# Mutations in a minibinder against a DUF4128 domain-containing protein

The target was a DUF4128 domain-containing protein from Phyllobacteriaceae.

Target sequence: MPSIPEDIETALFTRAAGLAALTGLPLAWPNVSFSAPPSGRYLRVSHLPNQTQRLFINSAAHRRPGILQISVVVPLNVGASAATRIAGQVAEHFPMDLRMTSGGVSVRVTKAPDIAPAIKEDAAWIVPVSVSFEALA

Starting binder: SAFSKLLEALLSKSKNMPPPMLARVSYAAALIDLKRVIRRNRRLSRKERKEIIEYYEKKAKEFRKEAKKLSRKEVEDRLKKFDKDIKKFQ

This is the structural model for those sequences.
Amino acid sequence: MPSIPEDIETALFTRAAGLAALTGLPLAWPNVSFSAPPSGRYLRVSHLPNQTQRLFINSAAHRRPGILQISVVVPLNVGASAATRIAGQVAEHFPMDLRMTSGGVSVRVTKAPDIAPAIKEDAAWIVPVSVSFEALA
Amino acid sequence: SAFSKLLEALLSKSKNMPPPMLARVSYAAALIDLKRVIRRNRRLSRKERKEIIEYYEKKAKEFRKEAKKLSRKEVEDRLKKFDKDIKKFQ
Repeated sequence: MPSIPEDIETALFTRAAGLAALTGLPLAWPNVSFSAPPSGRYLRVSHLPNQTQRLFINSAAHRRPGILQISVVVPLNVGASAATRIAGQVAEHFPMDLRMTSGGVSVRVTKAPDIAPAIKEDAAWIVPVSVSFEALA
Repeated sequence: SAFSKLLEALLSKSKNMPPPMLARVSYAAALIDLKRVIRRNRRLSRKERKEIIEYYEKKAKEFRKEAKKLSRKEVEDRLKKFDKDIKKFQ
């Protein structure tokens, strides 16, 4: 039987999968082999660990906060605007109060996604977009 | 349909997704699209909508269990069949 953490992941990844159609870009999923496309443009999906959870009095349900990070990866030296535009698309795909459901678990985006400053890696310009969520399970 | 576009993009742009993960993520998206399509189909009664949704929710649970033993191609074929089923309700 699927566990609550797996259902949270399913809800998040199902929504994130829509980014492939929205942006036209491939997604690099956690622990899945991936080769960058010729364009050098792709999205990296990371699920950061849940933070401390607060229990509601008289409730069997728990609040399970966490962060889904979608990093926009583009080639170096092509200017900033391509990554900025794609980061905006990602942020708009996860608006505040969006609800995602899987297996009876409800996951809600708790605030507008944070677009972090770009990071320069060896051969890529990366813009992290952090989606804050809370699961009720 | 929304699921058709997601599936096409996922199969072409996430070629190395393992069969159980592909099944889990794609079928969840398919159920969302099915519920949307069924809700808008005015030829169906409330009882018929409930029965169809329950049927496919049960099939999704069975498929997730089976996907551990299926090849990627077999999972893809099953997902394409579900896509065709959804289209029949439009």

All structures and outcomes described here were predicted by computation, and none was measured in an experiment.

Round 1. With leucine in place of the binder's Arg24, predicted affinity was far lower. From the second helix, the arginine had formed salt bridges with target Glu6 and Glu9 and a hydrogen bond with target Thr10. Leucine could supply neither kind of interaction, which probably explained why the variant had no reliable binding pose.

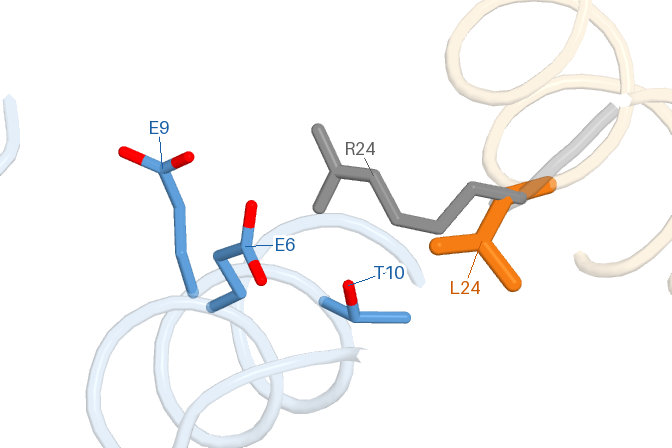
Leucine (orange, the new side chain) in place of Arg24 (gray, the old), with target Glu6, Glu9 and Thr10 (blue). Dashes in these pictures mark polar contacts in a single prediction; the text counts only contacts that most of the models share.

Round 2. What glutamate in place of Ala29 did to predicted binding was reduce it sharply. This second-helix alanine had only grazed target Thr14, and the variant could not be placed with confidence. So light a contact explained little, though there may have been no room for a larger, charged group.

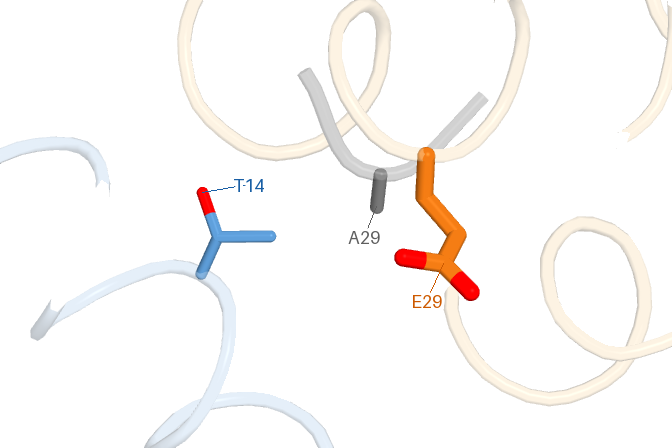
Glutamate in place of Ala29, with target Thr14.

Round 3. Alanine in place of Met21 left the design a much weaker predicted binder, with no dependable pose. The methionine, on the second helix, had rested against target Phe13 and Trp29. Its flexible, sulfur-bearing side chain suited aromatic rings, and a methyl group was presumably too short to cover them.

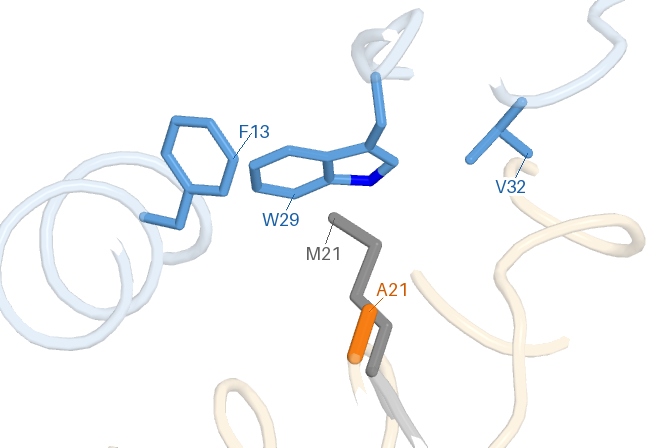
Alanine in place of Met21, with target Phe13, Trp29 and Val32.

Round 4. After tyrosine was put in place of Leu10, computed affinity was far lower. The leucine had joined the first helix to target Ala17 through a nonpolar contact. The variant's pose was uncertain, but a bulky ring tipped with a hydroxyl may have fitted that spot poorly.

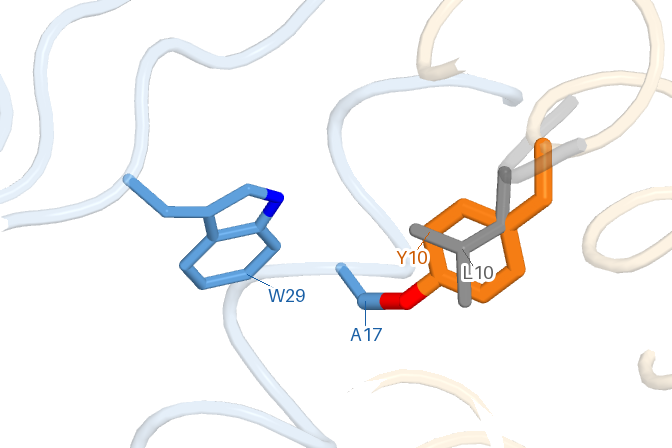
Tyrosine in place of Leu10, with target Ala17 and Trp29.

Round 5. Alanine in place of Ser14, together with glutamine in place of Ala28, reduced predicted binding relative to the running best. In the binder's loop, position 14 lost its hydrogen bond to target Trp29 and scarcely met that residue. On the second helix, Ala28 had touched only target Thr14, whereas glutamine also reached target Thr10 and Ser102 and hydrogen-bonded to the backbone of Thr101. The loss in the loop may have outweighed these gains, but neither mutation was tried alone.

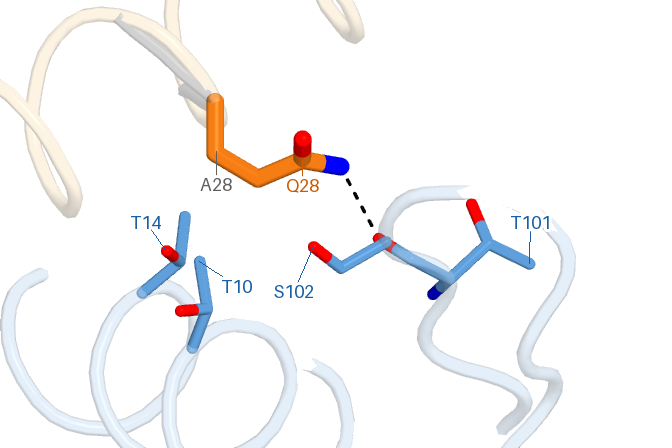
Glutamine in place of Ala28, with target Thr10, Thr14, Thr101 and Ser102.

Round 6. Serine in place of Asn16 left the design a weaker binder in the model. The loop asparagine had hydrogen-bonded to the backbone of target Ser33, and serine bonded to that residue's side chain instead. The backbone may have been the steadier partner, although the contacts did not clearly explain the drop. The starting design remained the running best.

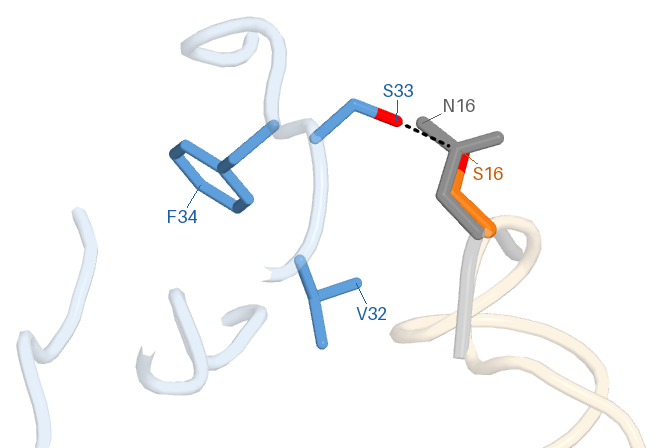
Serine in place of Asn16, with target Val32, Ser33 and Phe34.

Round 7. With leucine in place of Lys13 and isoleucine in place of Val25, predicted affinity was far higher. On the first helix, leucine kept the lysine's packing against target Ala20, Gly24, Leu25 and Pro26 but lost its hydrogen bond to the Gly24 backbone. On the second, isoleucine retained target Phe13 and Thr14 and added Thr10, while a hydrogen bond from the binder's backbone to Thr14 disappeared. Better nonpolar packing was a plausible cause, though neither mutation could take the credit alone. Both were carried forward.

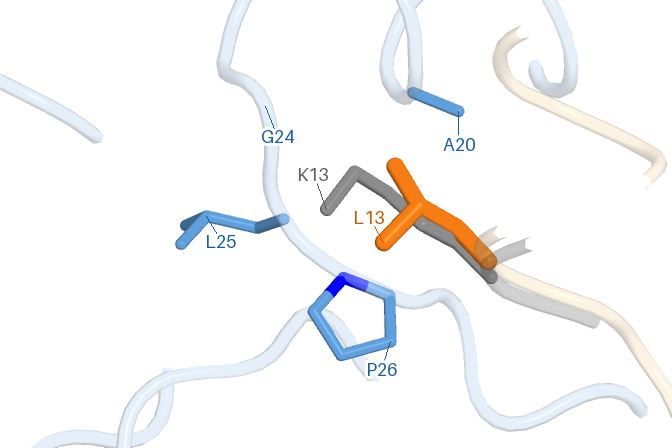
Leucine in place of Lys13, with target Ala20, Gly24, Leu25 and Pro26.

Round 8. The effect of alanine in place of Leu13 and phenylalanine in place of Met17 was to cut modelled binding severely, leaving no trustworthy pose. The leucine had covered target Ala20, Gly24, Leu25 and Pro26, and the loop methionine had lain against target Trp29. Alanine may have uncovered that patch, the rigid ring may have crowded the tryptophan, or both.

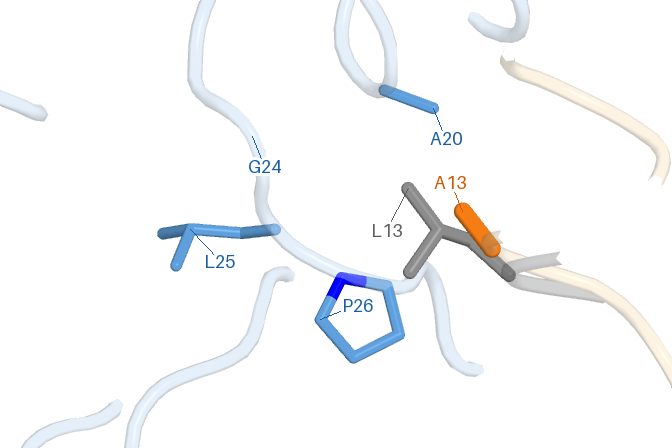
Alanine in place of Leu13, with target Ala20, Gly24, Leu25 and Pro26.

Round 9. Phenylalanine in place of Leu6 made the design a stronger predicted binder, and it became the running best. This first-helix position extended its contact from target Ala17 to Gly18 as well. Such small residues probably offered a flat surface for a ring. Elsewhere, binder Leu13 gained a main-chain hydrogen bond with the backbone of target Leu27, while binder Ile25 lost touch with target Thr10.

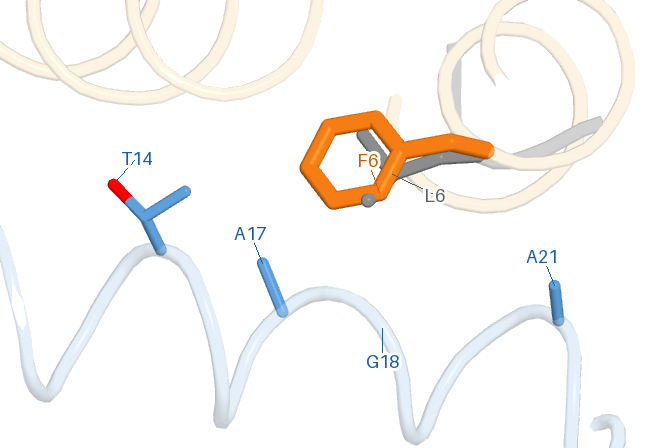
Phenylalanine in place of Leu6, with target Thr14, Ala17, Gly18 and Ala21.

Round 10. After glutamine was put in place of Arg64, computed affinity was about the same. The arginine, on the third helix, had formed a salt bridge with target Glu6, whereas glutamine made no lasting contact. The bridge seemed dispensable, perhaps because binder Arg24 engaged the same glutamate. The mutation was not kept.

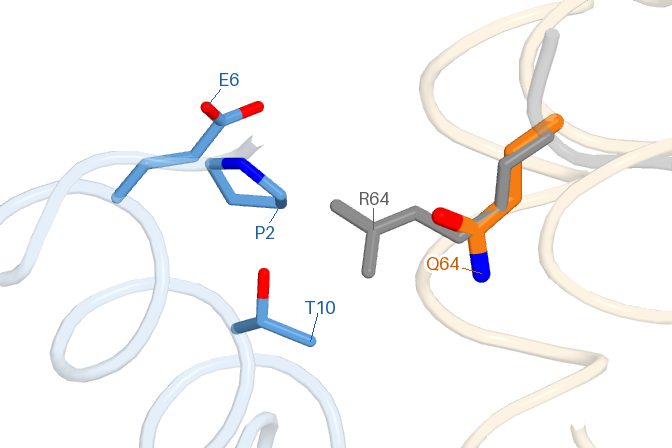
Glutamine in place of Arg64, with target Pro2, Glu6 and Thr10.

Round 11. Lysine in place of Leu13, combined with aspartate in place of Asn16, did essentially nothing to predicted binding. Lysine preserved the leucine's packing and the backbone bond to target Leu27, and regained the hydrogen bond to target Gly24. Its long hydrocarbon stem apparently could stand in for leucine. Aspartate touched target Ser33 without the asparagine's hydrogen bonds. A gain and a loss may have cancelled, or both effects may have been small. Neither mutation was retained.

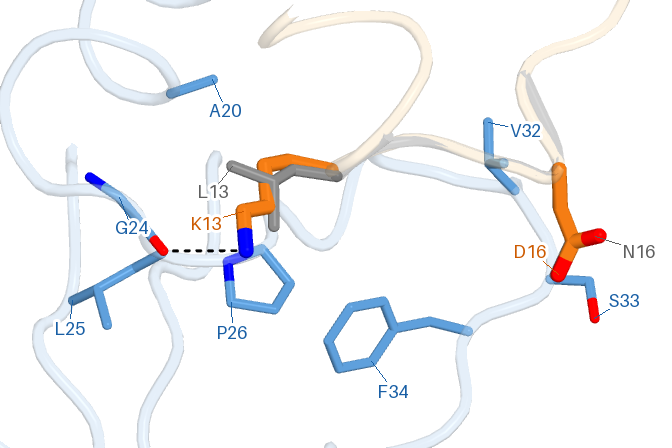
Lysine in place of Leu13 and aspartate in place of Asn16, with target Ala20, Gly24 to Pro26, and Val32 to Phe34.

Round 12. Lysine in place of Ile25 left the design a far weaker predicted binder, whose position on the target was uncertain. The isoleucine had been seated against target Phe13 and Thr14. Lysine probably brought a charge into this largely nonpolar contact with no partner to compensate for the loss of surrounding water.

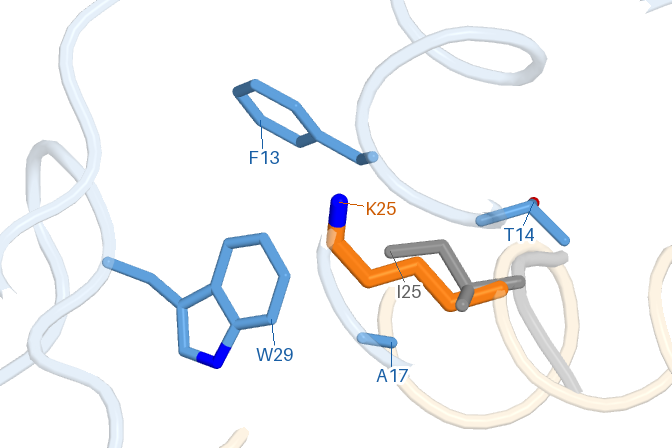
Lysine in place of Ile25, overlaid on the earlier design's pose, with target Phe13, Thr14, Ala17 and Trp29.

Round 13. With valine in place of Ile25 and methionine in place of Ala28, expected affinity was about the same. Valine still met target Phe13 and Thr14, and its backbone recovered the hydrogen bond to Thr14. Methionine kept the alanine's contact with target Thr14 and stretched to Ser102. The separate effects remained unresolved, and the running best stood.

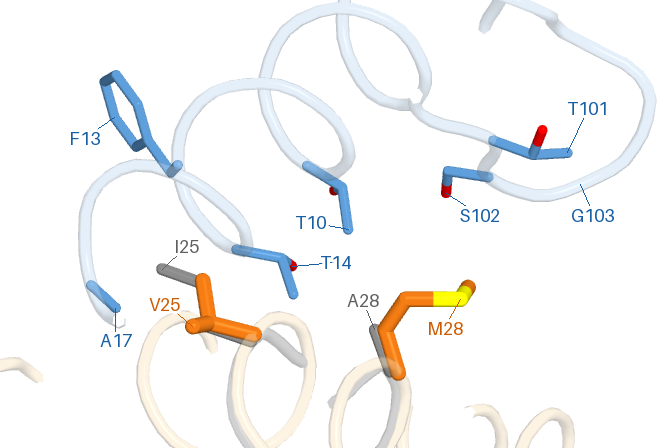
Valine in place of Ile25 and methionine in place of Ala28, with target residues including Phe13, Thr14 and Ser102.

Round 14. What leucine in place of Pro18 and asparagine in place of Arg24 did to predicted binding was reduce it greatly. The loop proline had leaned on target Val32, but leucine found no stable partner. Asparagine only brushed target Thr10, losing the arginine's hydrogen bond there and its salt bridges to target Glu6 and Glu9. Binder Leu10, Leu13 and Arg64 also lost their respective links to target Ala17, Leu27 and Glu6, suggesting a general loosening. Given round 1, the missing arginine was a likely cause, though the proline's share was unknown.

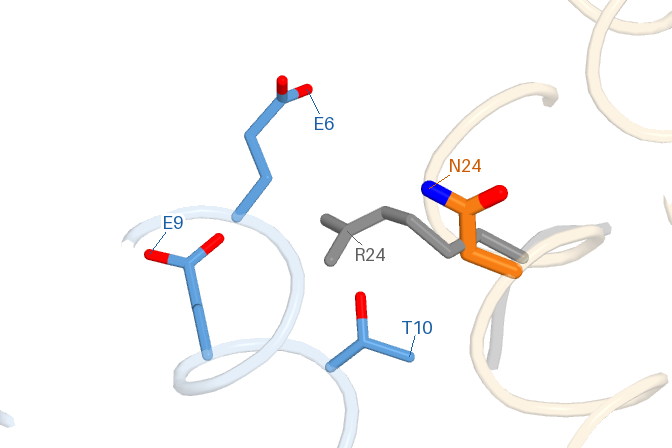
Asparagine in place of Arg24, with target Glu6, Glu9 and Thr10.

Round 15. Methionine in place of Phe6 left the design a weaker binder in the model. Like the original leucine, it reached target Ala17 but not Gly18, and the backbone bond between binder Leu13 and target Leu27 vanished. This supported the inference that the ring's shape mattered beyond its nonpolar character.

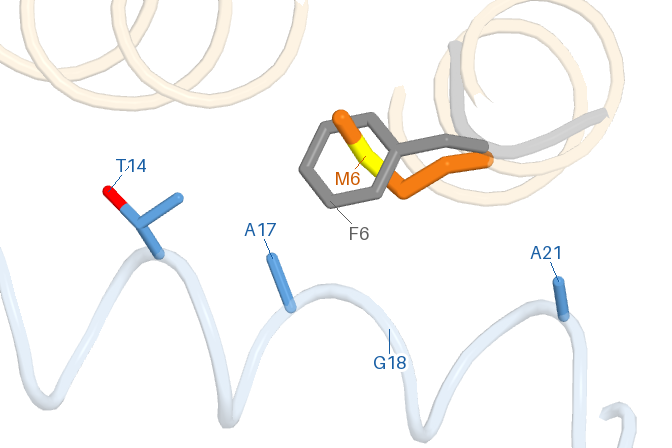
Methionine in place of Phe6, with target Thr14, Ala17, Gly18 and Ala21.

Round 16. After asparagine was put in place of Ala28, predicted affinity was higher, and the mutation was carried forward. Where alanine had simply touched target Thr14, asparagine lay against target Thr10, Thr14 and Ser102 and hydrogen-bonded to Thr14 and the backbone of Thr101. A short amide seemed well matched to this hydroxyl-rich patch. Glutamine in round 5 had lacked the bond to target Thr14, although its accompanying mutation prevented a clean comparison.

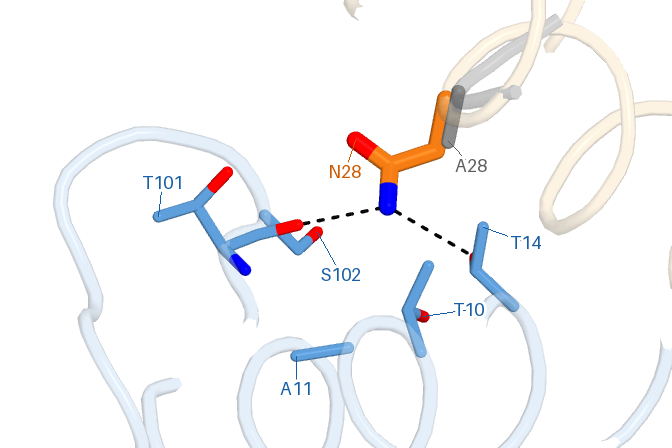
Asparagine in place of Ala28, with target Thr10, Ala11, Thr14, Thr101 and Ser102.

Round 17. Relative to the running best, leucine in place of Ile38 did essentially nothing to computed binding and was not kept. Neither side chain at this second-helix position made sustained contact with the target. Binder Arg64 lost its contact with target Pro2 and its salt bridge to Glu6, again suggesting that these contributed little.

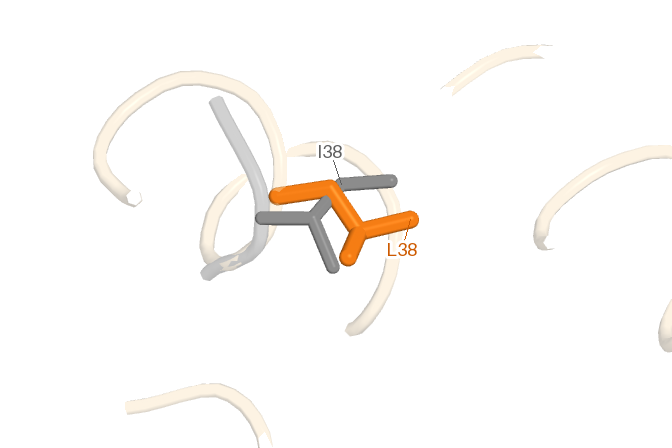
Leucine in place of Ile38, with no target residue near enough to be drawn.

Round 18. Isoleucine in place of Leu13 left the design a weaker predicted binder. It still met target Ala20, Leu25 and Pro26, but lost Gly24 and touched Leu27 without the backbone hydrogen bond. Binder Phe6 shifted from target Gly18 to Thr14, and binder Leu10 parted from target Ala17. Branching next to the backbone may have changed how the first helix sat.

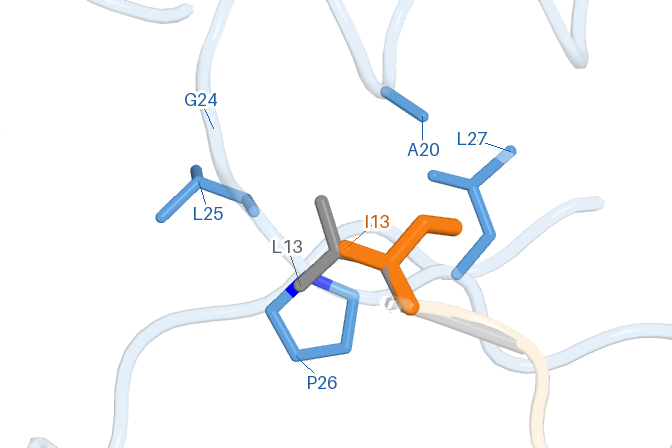
Isoleucine in place of Leu13, with target Ala20, Gly24, Leu25, Pro26 and Leu27.

The best design overall came from round 16 and carried the new residues Phe6, Leu13, Ile25 and Asn28. It was predicted to bind far better than the starting design, and its interface was modelled with confidence.

Final binder: SAFSKFLEALLSLSKNMPPPMLARISYNAALIDLKRVIRRNRRLSRKERKEIIEYYEKKAKEFRKEAKKLSRKEVEDRLKKFDKDIKKFQ

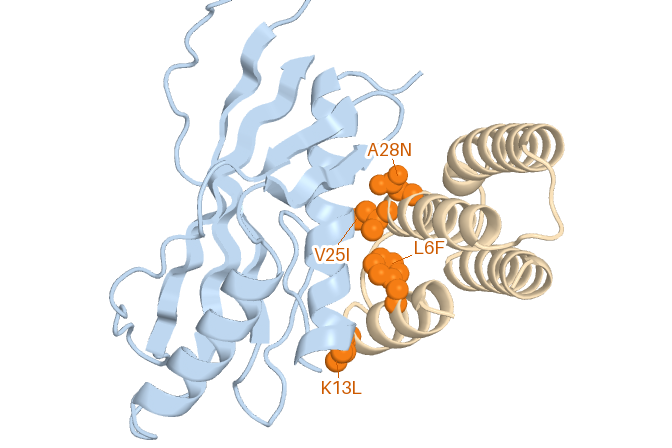
The final complex, with the target pale blue, the binder pale orange and the side chains that differ from the start as orange spheres.

Against this target, the predictions favored nonpolar side chains of the proper shape. On the binder's first helix, these were an aromatic ring at position 6 over target Ala17 and Gly18, and leucines at 10 and 13, although lysine at 13 was tolerated in a paired change. On the second helix, they were methionine at 21 against target Phe13 and Trp29, and isoleucine, or possibly valine, at 25.

The favored polar residues were binder Arg24 facing target Glu6 and Glu9, and binder Asn28 bonding to target Thr14 and Thr101. The binder loop bearing Ser14, Asn16, Met17 and Pro18 was best left intact against target Trp29, Val32 and Ser33, though only Asn16 was tested alone. Binder positions 38 and 64 tolerated the mutations tried. The predictions disfavored removing the arginine at 24, introducing lysine at 25 or glutamate at 29, shortening the side chain at 21, and placing tyrosine at 10 or isoleucine at 13.